# Reshaping a minibinder for an Arm DNA-binding domain

The binder covers a surface where a helix, neighbouring strands and the C-terminal loop of the target meet. That target is an Arm DNA-binding domain-containing protein from Enterobacterales, and the binder is a helical miniprotein of 88 residues. Structures and outcomes here are all computed, with each effect reflecting a predicted interface score that no experiment has confirmed.

Target sequence: MKLNARQVETAKPKDKPYKLADGGGMYLEVFPNGTKSWRMKYRIAGKEKRVVFGVYPTITLADARSKRDDAKKLLVNGVDPSAFKGNDSNL

Starting binder: SLEEARRSRERIRQLKALYQVGRNAEKTAPPELRRRLRAQRRAIRRAYEDYLRTGRVPRRRFRRLKRRMMGLYIEAGVFSIEGDEEAQ

Here is the predicted structure of the unmutated complex.
Amino acid sequence: MKLNARQVETAKPKDKPYKLADGGGMYLEVFPNGTKSWRMKYRIAGKEKRVVFGVYPTITLADARSKRDDAKKLLVNGVDPSAFKGNDSNL
Amino acid sequence: SLEEARRSRERIRQLKALYQVGRNAEKTAPPELRRRLRAQRRAIRRAYEDYLRTGRVPRRRFRRLKRRMMGLYIEAGVFSIEGDEEAQ
């Protein structure tokens, strides 16, 4: 189920971190200290990995969705968005 | 060889994706990073033009272009690595 801007703005911290999904592996993680971080979970080469897009409200829901689209474009073309050192075994 | 051609096709596919995401990154990057992003996108475009002529993307050139562009994404805040935690 996709988020809307009000859900993001009004999400309250809890005793433990929790996640609000927006689809495509992207979610807002709300930490007990009140930090709201945009993250995306994905799989590559049989490994589950995560990448961070930034912190709300500096990174808005629209901004995060744009970063999700960019991350997915890299992934579909064989580029791991969290492997900035270019660890390509055969390339 | 056939294997070298295949590797070059895969390399160019990755470089084209990096070029396109780099274009989006320029829209929100600080001015100094925007200049560097443009320069790296130009370098990738040159490699693509050479590929159209030769069918090749040399491995060393590919790895350098990819490393430099990915590093700029991190500097520009396009993507971040999950923070340092005590579990490291």

Each mutant is built on and compared with the working design, the best so far. Changes always refer to binder residues.

## Gln20→Trp + Val21→Ser

What comes of changing two neighbours in helix 1?

Result: The mutant ranks far lower, with no reliable predicted complex. Gln20 hydrogen-bonds to target Lys73, and Val21 rests against target Asp70 and Leu74. Tryptophan may crowd the site, while serine offers little nonpolar surface.

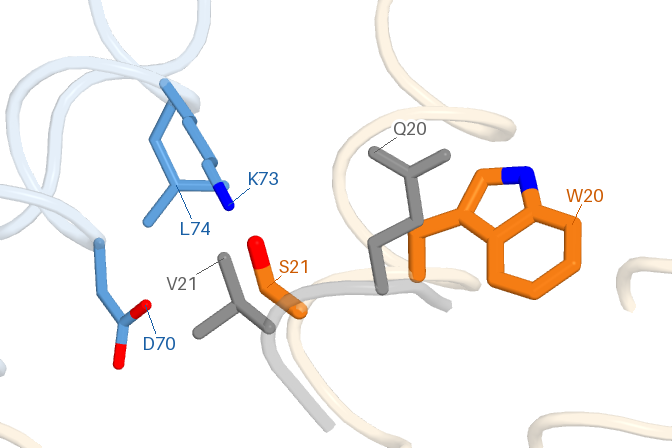
Val21→Ser and Gln20→Trp near target Asp70, Lys73 and Leu74, with old side chains gray, new ones orange and target residues blue. Throughout, dashed lines are the polar contacts of just the one model drawn; the text counts only contacts that most of the models share.

## Ile81→Pro + Glu86→Pro

How do two prolines in the binder's C-terminal loop fare?

Result: This pair ranks higher and is carried forward. Binder Pro81 lies against target Phe84, as isoleucine does, and Pro86 grazes target Thr35 where glutamate has no lasting contact. With contacts so similar, a stiffer loop is a plausible explanation.

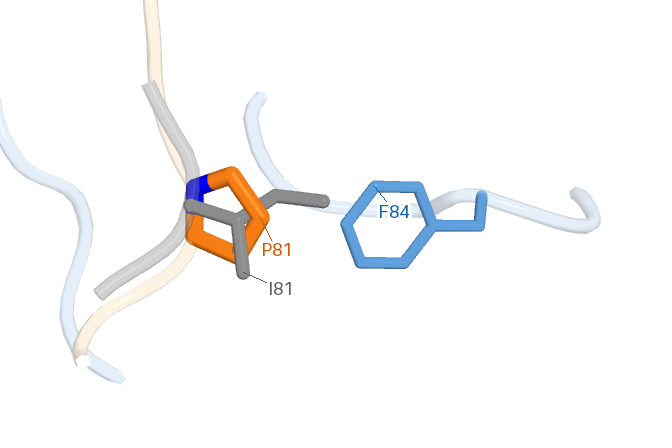
Ile81→Pro beside target Phe84.

## Arg11→Leu + Phe79→Tyr

What if helix 1 loses a charge and the loop gains a hydroxyl?

Result: By the score, the mutant is far inferior. Binder Phe79 sits in a largely nonpolar pocket formed by target Val51, Phe53, Asp70, Ala71, Leu74 and Pro81. Tyrosine keeps most of that packing and hydrogen-bonds to the backbone of target Lys67 and Ala71, though burying a hydroxyl may be costly. Binder positions 10, 11 and 59 also let go of target Leu91.

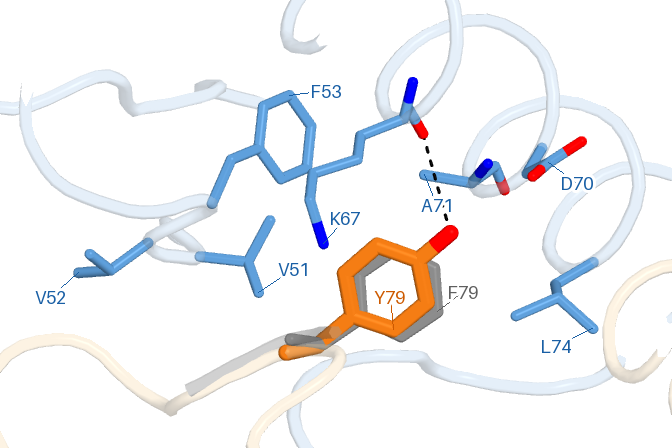
Phe79→Tyr among target Val51, Phe53, Lys67, Ala71 and Leu74.

## Tyr73→His + Phe79→Leu

Can smaller side chains serve in helix 3 and the loop?

Result: The pair ranks much lower, and its placement is uncertain. Binder Tyr73 only brushes target Leu74, so the likelier cause is leucine failing to match the broad, flat ring of binder Phe79.

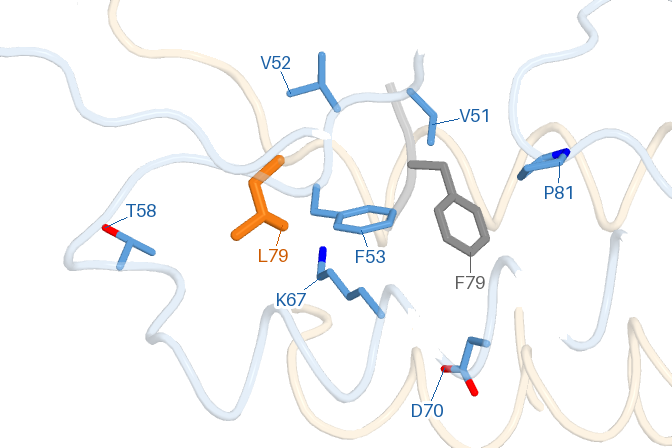
Phe79→Leu, overlaid on the earlier pose, near target Val51, Phe53 and Asp70.

## Arg11→Ile + Arg13→Tyr + Leu18→Asp + Glu82→Asp

What follows from three changes in helix 1 and a shorter acid in the loop?

Result: The mutant is far inferior by the score and has no dependable pose. Binder Arg11, Arg13 and Leu18 normally touch target Leu91, Asn77 and Leu74, respectively, and Glu82 forms a salt bridge with target Arg39. Asp18 would put a charge against a leucine, and Asp82 may not reach its partner.

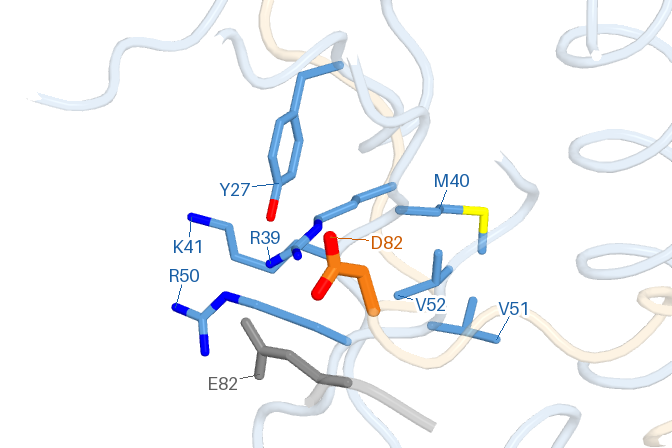
Glu82→Asp, overlaid on the earlier pose, near target Arg39 and Arg50.

## Tyr48→Arg + Ile74→Arg

What does an arginine in each of helices 2 and 3 do?

Result: The mutant ranks higher and becomes the working design. Position 48 has no persistent target contact either way. Arg74 replaces isoleucine against target Phe84, whose ring can suit a long, cationic side chain. Binder Glu85 loses contact with target Ser37 and Val52, however, and the contacts do not explain the gain.

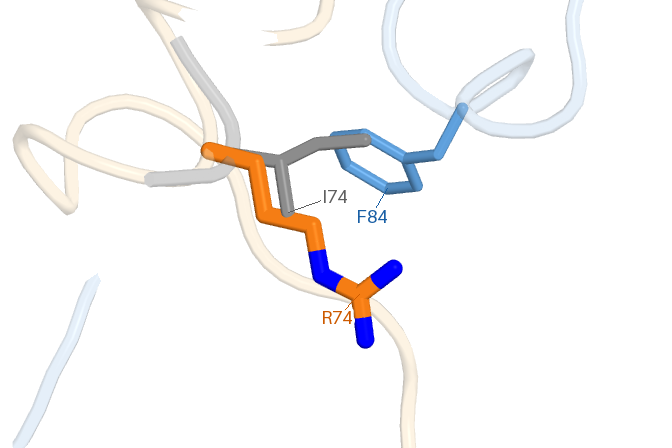
Ile74→Arg beside target Phe84.

## Val21→Lys + Pro86→Thr

How does a lysine in helix 1 fare alongside a threonine in the loop?

Result: It ranks far lower, with no trustworthy complex. Pro86 makes only a glancing contact with target Thr35. Lysine at 21 could pair with target Asp70, but that site, which includes target Leu74, may prefer compact, nonpolar valine.

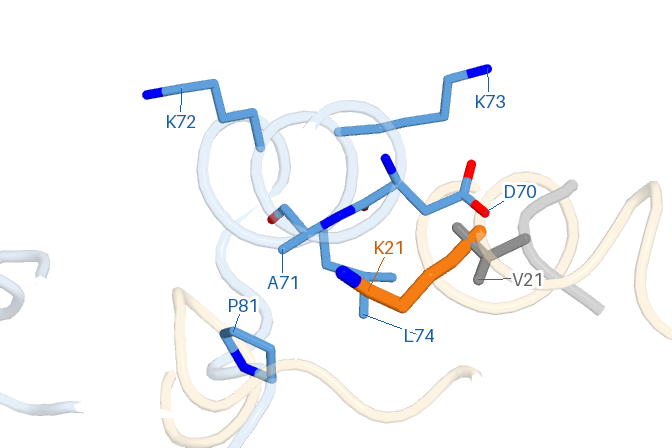
Val21→Lys, overlaid on the earlier pose, near target Asp70, Lys73 and Leu74.

## Glu10→Leu + Phe79→Asn

What if helix 1 gains a leucine and the loop an amide?

Result: The score makes this mutant far inferior. Leu10 keeps the contact with target Leu91, but small, polar Asn79 retains only target Pro81 from the pocket, adding a hydrogen bond to its backbone. Binder Val78 also loses its backbone bond to target Lys67. The vacated pocket probably matters most.

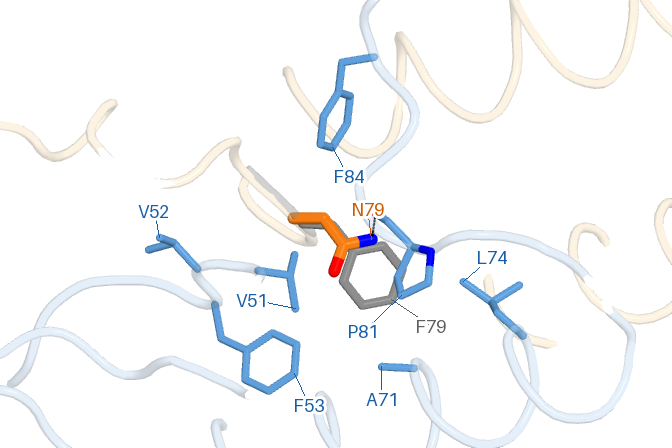
Phe79→Asn with target Val51, Phe53, Leu74 and Pro81.

## Arg13→Ser + Gln14→His + Pro81→Leu + Glu82→Leu

What happens when adjacent pairs change in helix 1 and the loop?

Result: Together they rank much lower. Ser13 hydrogen-bonds to target Asn77 instead of the target Val76 backbone, and His14 adds contacts with target Asn77 and Leu91. Leu81 still meets target Phe84, but Leu82 can only lean on target Arg39. Losing that salt bridge and proline's rigidity may outweigh the additions.

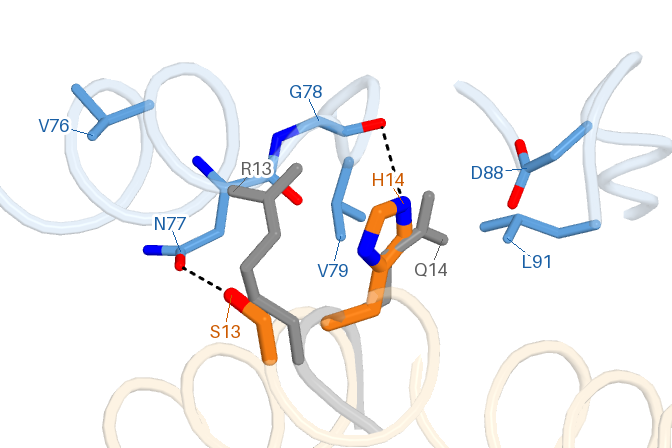
Gln14→His and Arg13→Ser near target Val76, Asn77, Gly78 and Leu91.

## Glu10→Trp + Phe79→Ala

What comes of adding a ring in helix 1 and removing one from the loop?

Result: This mutant ranks far below the working design. Ala79 reaches only target Phe53 and Phe84, presumably leaving much of the pocket unfilled. Trp10 and binder Arg11 both lose target Leu91, and binder Arg13 loses target Val76 and Asn77.

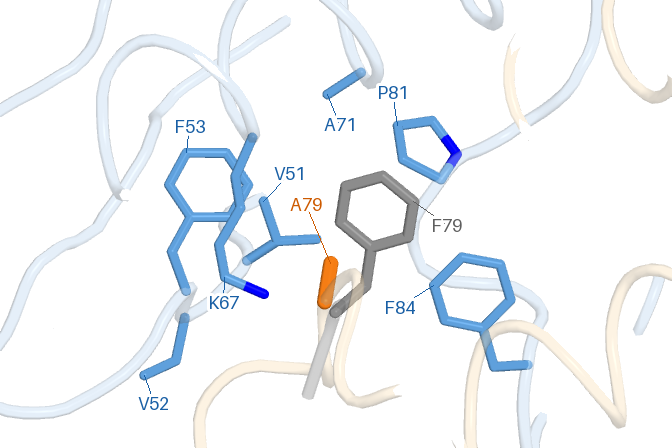
Phe79→Ala with target Val51, Phe53, Ala71 and Phe84.

## Phe79→Tyr + Glu85→Lys

How does tyrosine fare when paired with a charge reversal in the loop?

Result: The combination is far inferior by the score. Tyr79 again bonds to the backbone of target Lys67 and Ala71, while Lys85 gives up glutamate's salt bridge to target Arg39. The two mutants with Tyr79 suggest that the hydroxyl is unwelcome, though neither isolates it.

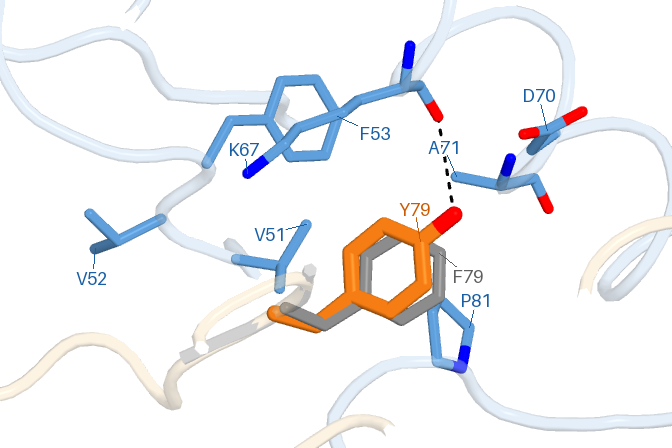
Phe79→Tyr near target Val51, Phe53, Lys67 and Ala71.

## Gln14→Pro + Ala17→Ser + Lys66→Ile + Gly77→Ala

What do these changes across helix 1, helix 3 and the loop do?

Result: They rank far lower, leaving the pose unresolved. Proline may distort helix 1 and cannot make Gln14's hydrogen bond to the target Gly78 backbone. Ile66 cannot form a salt bridge with target Asp88. The other changes could disturb Ala17's packing against target Asn77 and Gly77's backbone bond to target Lys67.

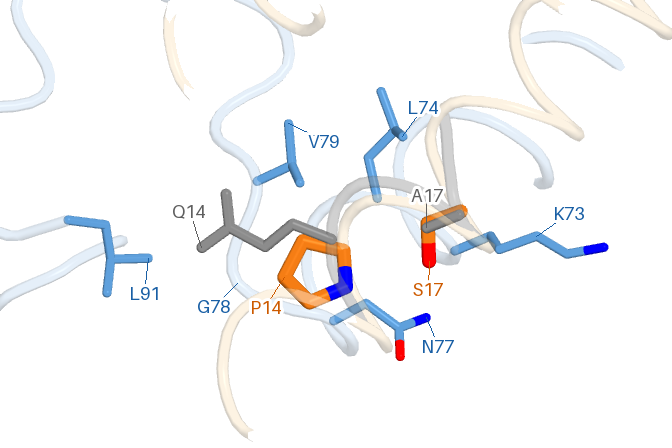
Gln14→Pro and Ala17→Ser, overlaid on the earlier pose, near target Asn77, Gly78 and Val79.

## Gln14→Arg + Leu18→Tyr + Arg53→Lys + Val78→Gly

How do larger residues in helix 1 combine with smaller ones elsewhere?

Result: By the score, they are much inferior. Arg14 trades target Gly78 for contacts including a salt bridge with target Asp88, and Tyr18 extends to target Val79 and Phe84. Position 53 stays off the interface. Binder Gly78 lacks valine's backbone bond to target Lys67 and binder Pro81 leaves target Phe84, which suggests a loosened loop.

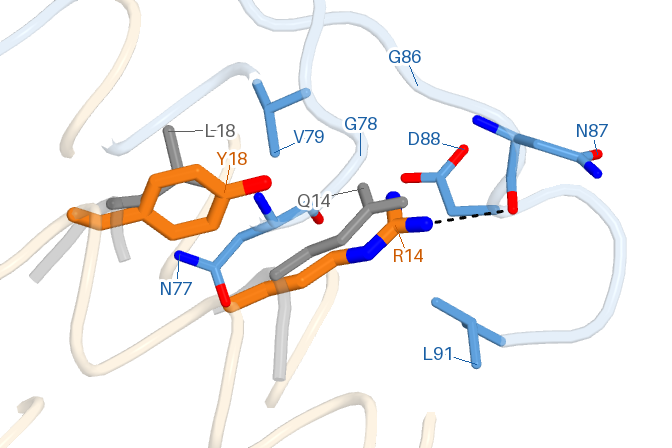
Gln14→Arg and Leu18→Tyr near target Gly78, Val79, Asp88 and Leu91.

## Glu10→Asp + Gln20→Ala + Lys66→Pro + Glu85→Ala

What if long polar side chains are shortened in helices 1 and 3 and the loop?

Result: The mutant ranks lower. Asp10 no longer reaches target Leu91, and Ala20 scarcely meets target Lys73. Pro66 and Ala85 lose salt bridges to target Asp88 and Arg39, respectively. The cost may be spread across these losses.

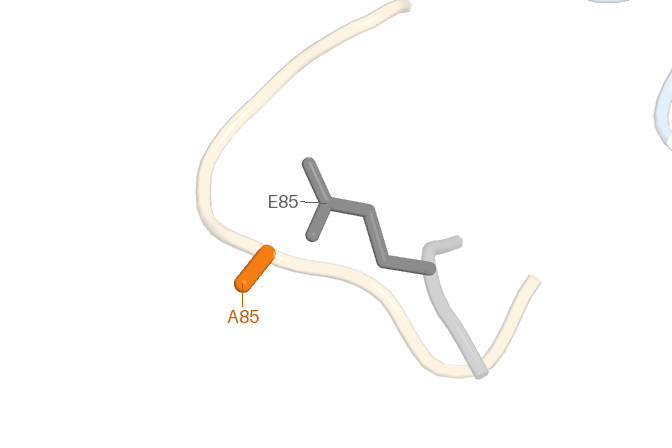
Glu85→Ala, with the old binder overlaid on the new pose and no target residue near enough to draw.

## Pro81→Phe + Pro86→His

Can aromatic residues replace the loop's prolines?

Result: This pair is far inferior by the score. Phe81 still contacts target Phe84, and His86 finds target Phe31. The contacts do not account for the drop, although it fits the idea that proline helps shape the loop.

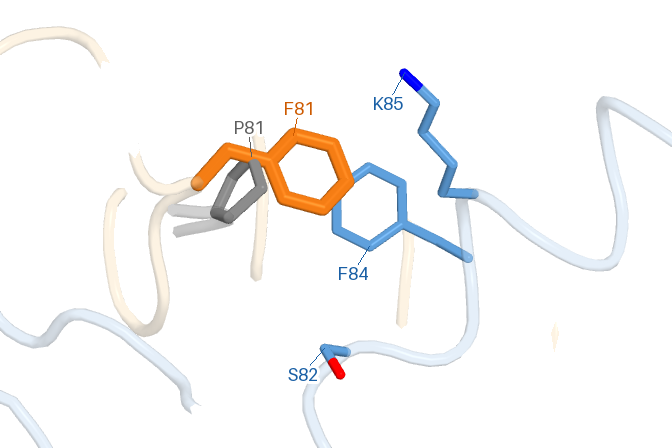
Pro81→Phe near target Ser82, Phe84 and Lys85.

## Arg59→Ser + Met70→Asn + Arg74→Leu + Glu82→Tyr

What follows from remodelling helix 3 and adding a tyrosine to the loop?

Result: The mutant ranks far lower, and no convincing complex emerges. Binder Arg59, Met70 and Arg74 normally cover target Leu91, Pro81 and Phe84, respectively. Serine and asparagine offer less packing surface, and Tyr82 lacks the charge to pair with target Arg39.

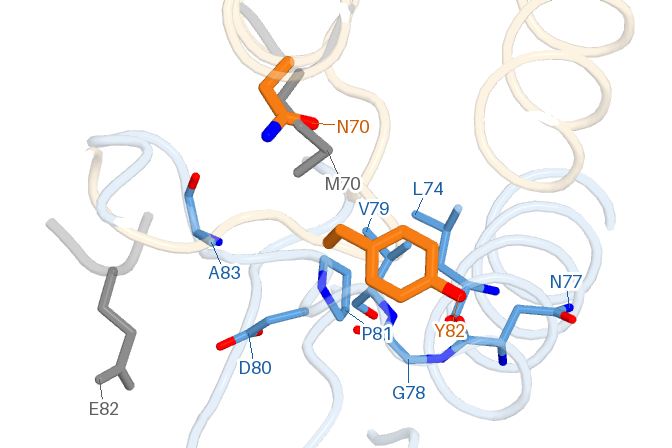
Glu82→Tyr and Met70→Asn, overlaid on the earlier pose, near target Leu74, Val79 and Pro81.

## Asn24→Lys + Lys66→His + Tyr73→Phe + Val78→Leu

What does a lysine in helix 1 do alongside changes in helix 3 and the loop?

Result: Superior by the score, this mutant becomes the working design. Asn24 hydrogen-bonds to target Asp70, whereas Lys24 forms a salt bridge with it and hydrogen-bonds to target Ser66. His66 trades the salt bridge with target Asp88 for packing against target Asn87. Phe73 and Leu78 touch the target only lightly, and position 78 loses its backbone bond to target Lys67. Lys24 is a plausible contributor, but is not tested alone.

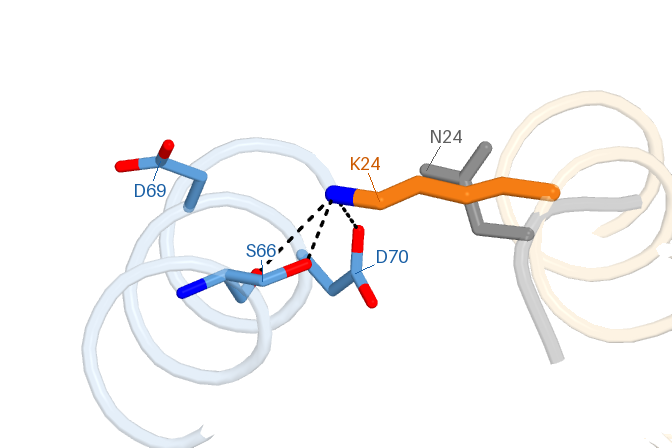
Asn24→Lys near target Ser66, Asp69 and Asp70.

## Arg11→Ser + Val21→Arg + Phe79→Met + Glu82→Ala

How do these paired changes in helix 1 and the loop fare?

Result: They rank much lower, with no reliable placement. Ser11 has less reach toward target Leu91, Arg21 brings bulk and charge beside target Lys73 and Leu74, and Ala82 cannot pair with target Arg39. Flexible methionine may also fill the pocket less well than binder Phe79.

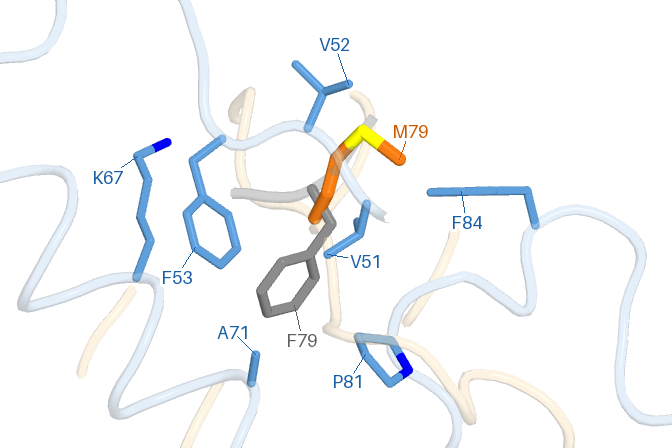
Phe79→Met, overlaid on the earlier pose, near target Val51, Phe53 and Phe84.

## The final design

The best design carries Asn24→Lys + Tyr48→Arg + Lys66→His + Tyr73→Phe + Ile74→Arg + Val78→Leu + Ile81→Pro + Glu86→Pro. It ranks far higher than the start, and its interface is predicted with confidence.

Final binder: SLEEARRSRERIRQLKALYQVGRKAEKTAPPELRRRLRAQRRAIRRAREDYLRTGRVPRRRFRRLHRRMMGLFREAGLFSPEGDEPAQ

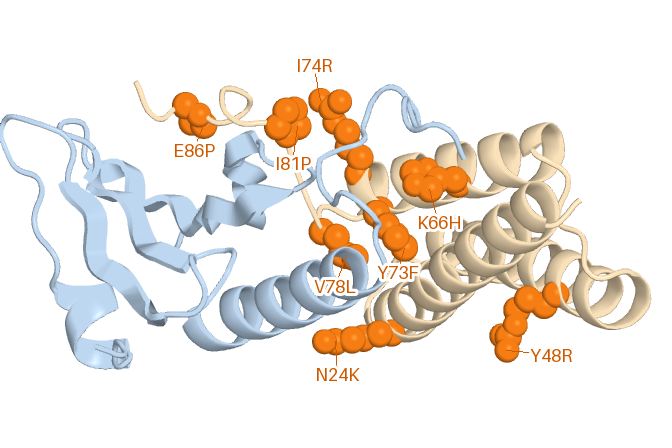
The final complex, with the target pale blue, the binder pale orange and side chains that differ from the start as orange spheres.

## What does this target want from a binder?

The predictions favor phenylalanine at binder position 79, filling the pocket around target Val51, Phe53, Ala71 and Leu74. Around it, they favor a loop with backbone bonds from Gly77 and Ser80 to target Lys67 and Val52, prolines at 81 and 86, and glutamates at 82 and 85 facing target Arg39.

In helix 1, they favor Gln14 at the target Gly78 backbone, compact Val21 against target Leu74, and Lys24 beside target Asp70. Long side chains at binder positions 11, 59, 70 and 74 cover target Leu91, Pro81 and Phe84.

Because every mutant combines changes, these preferences are inferences. The predictions argue against replacing binder Phe79, making position 21 polar, shortening or neutralizing Glu82, and giving up the loop's prolines, even in exchange for extra contacts.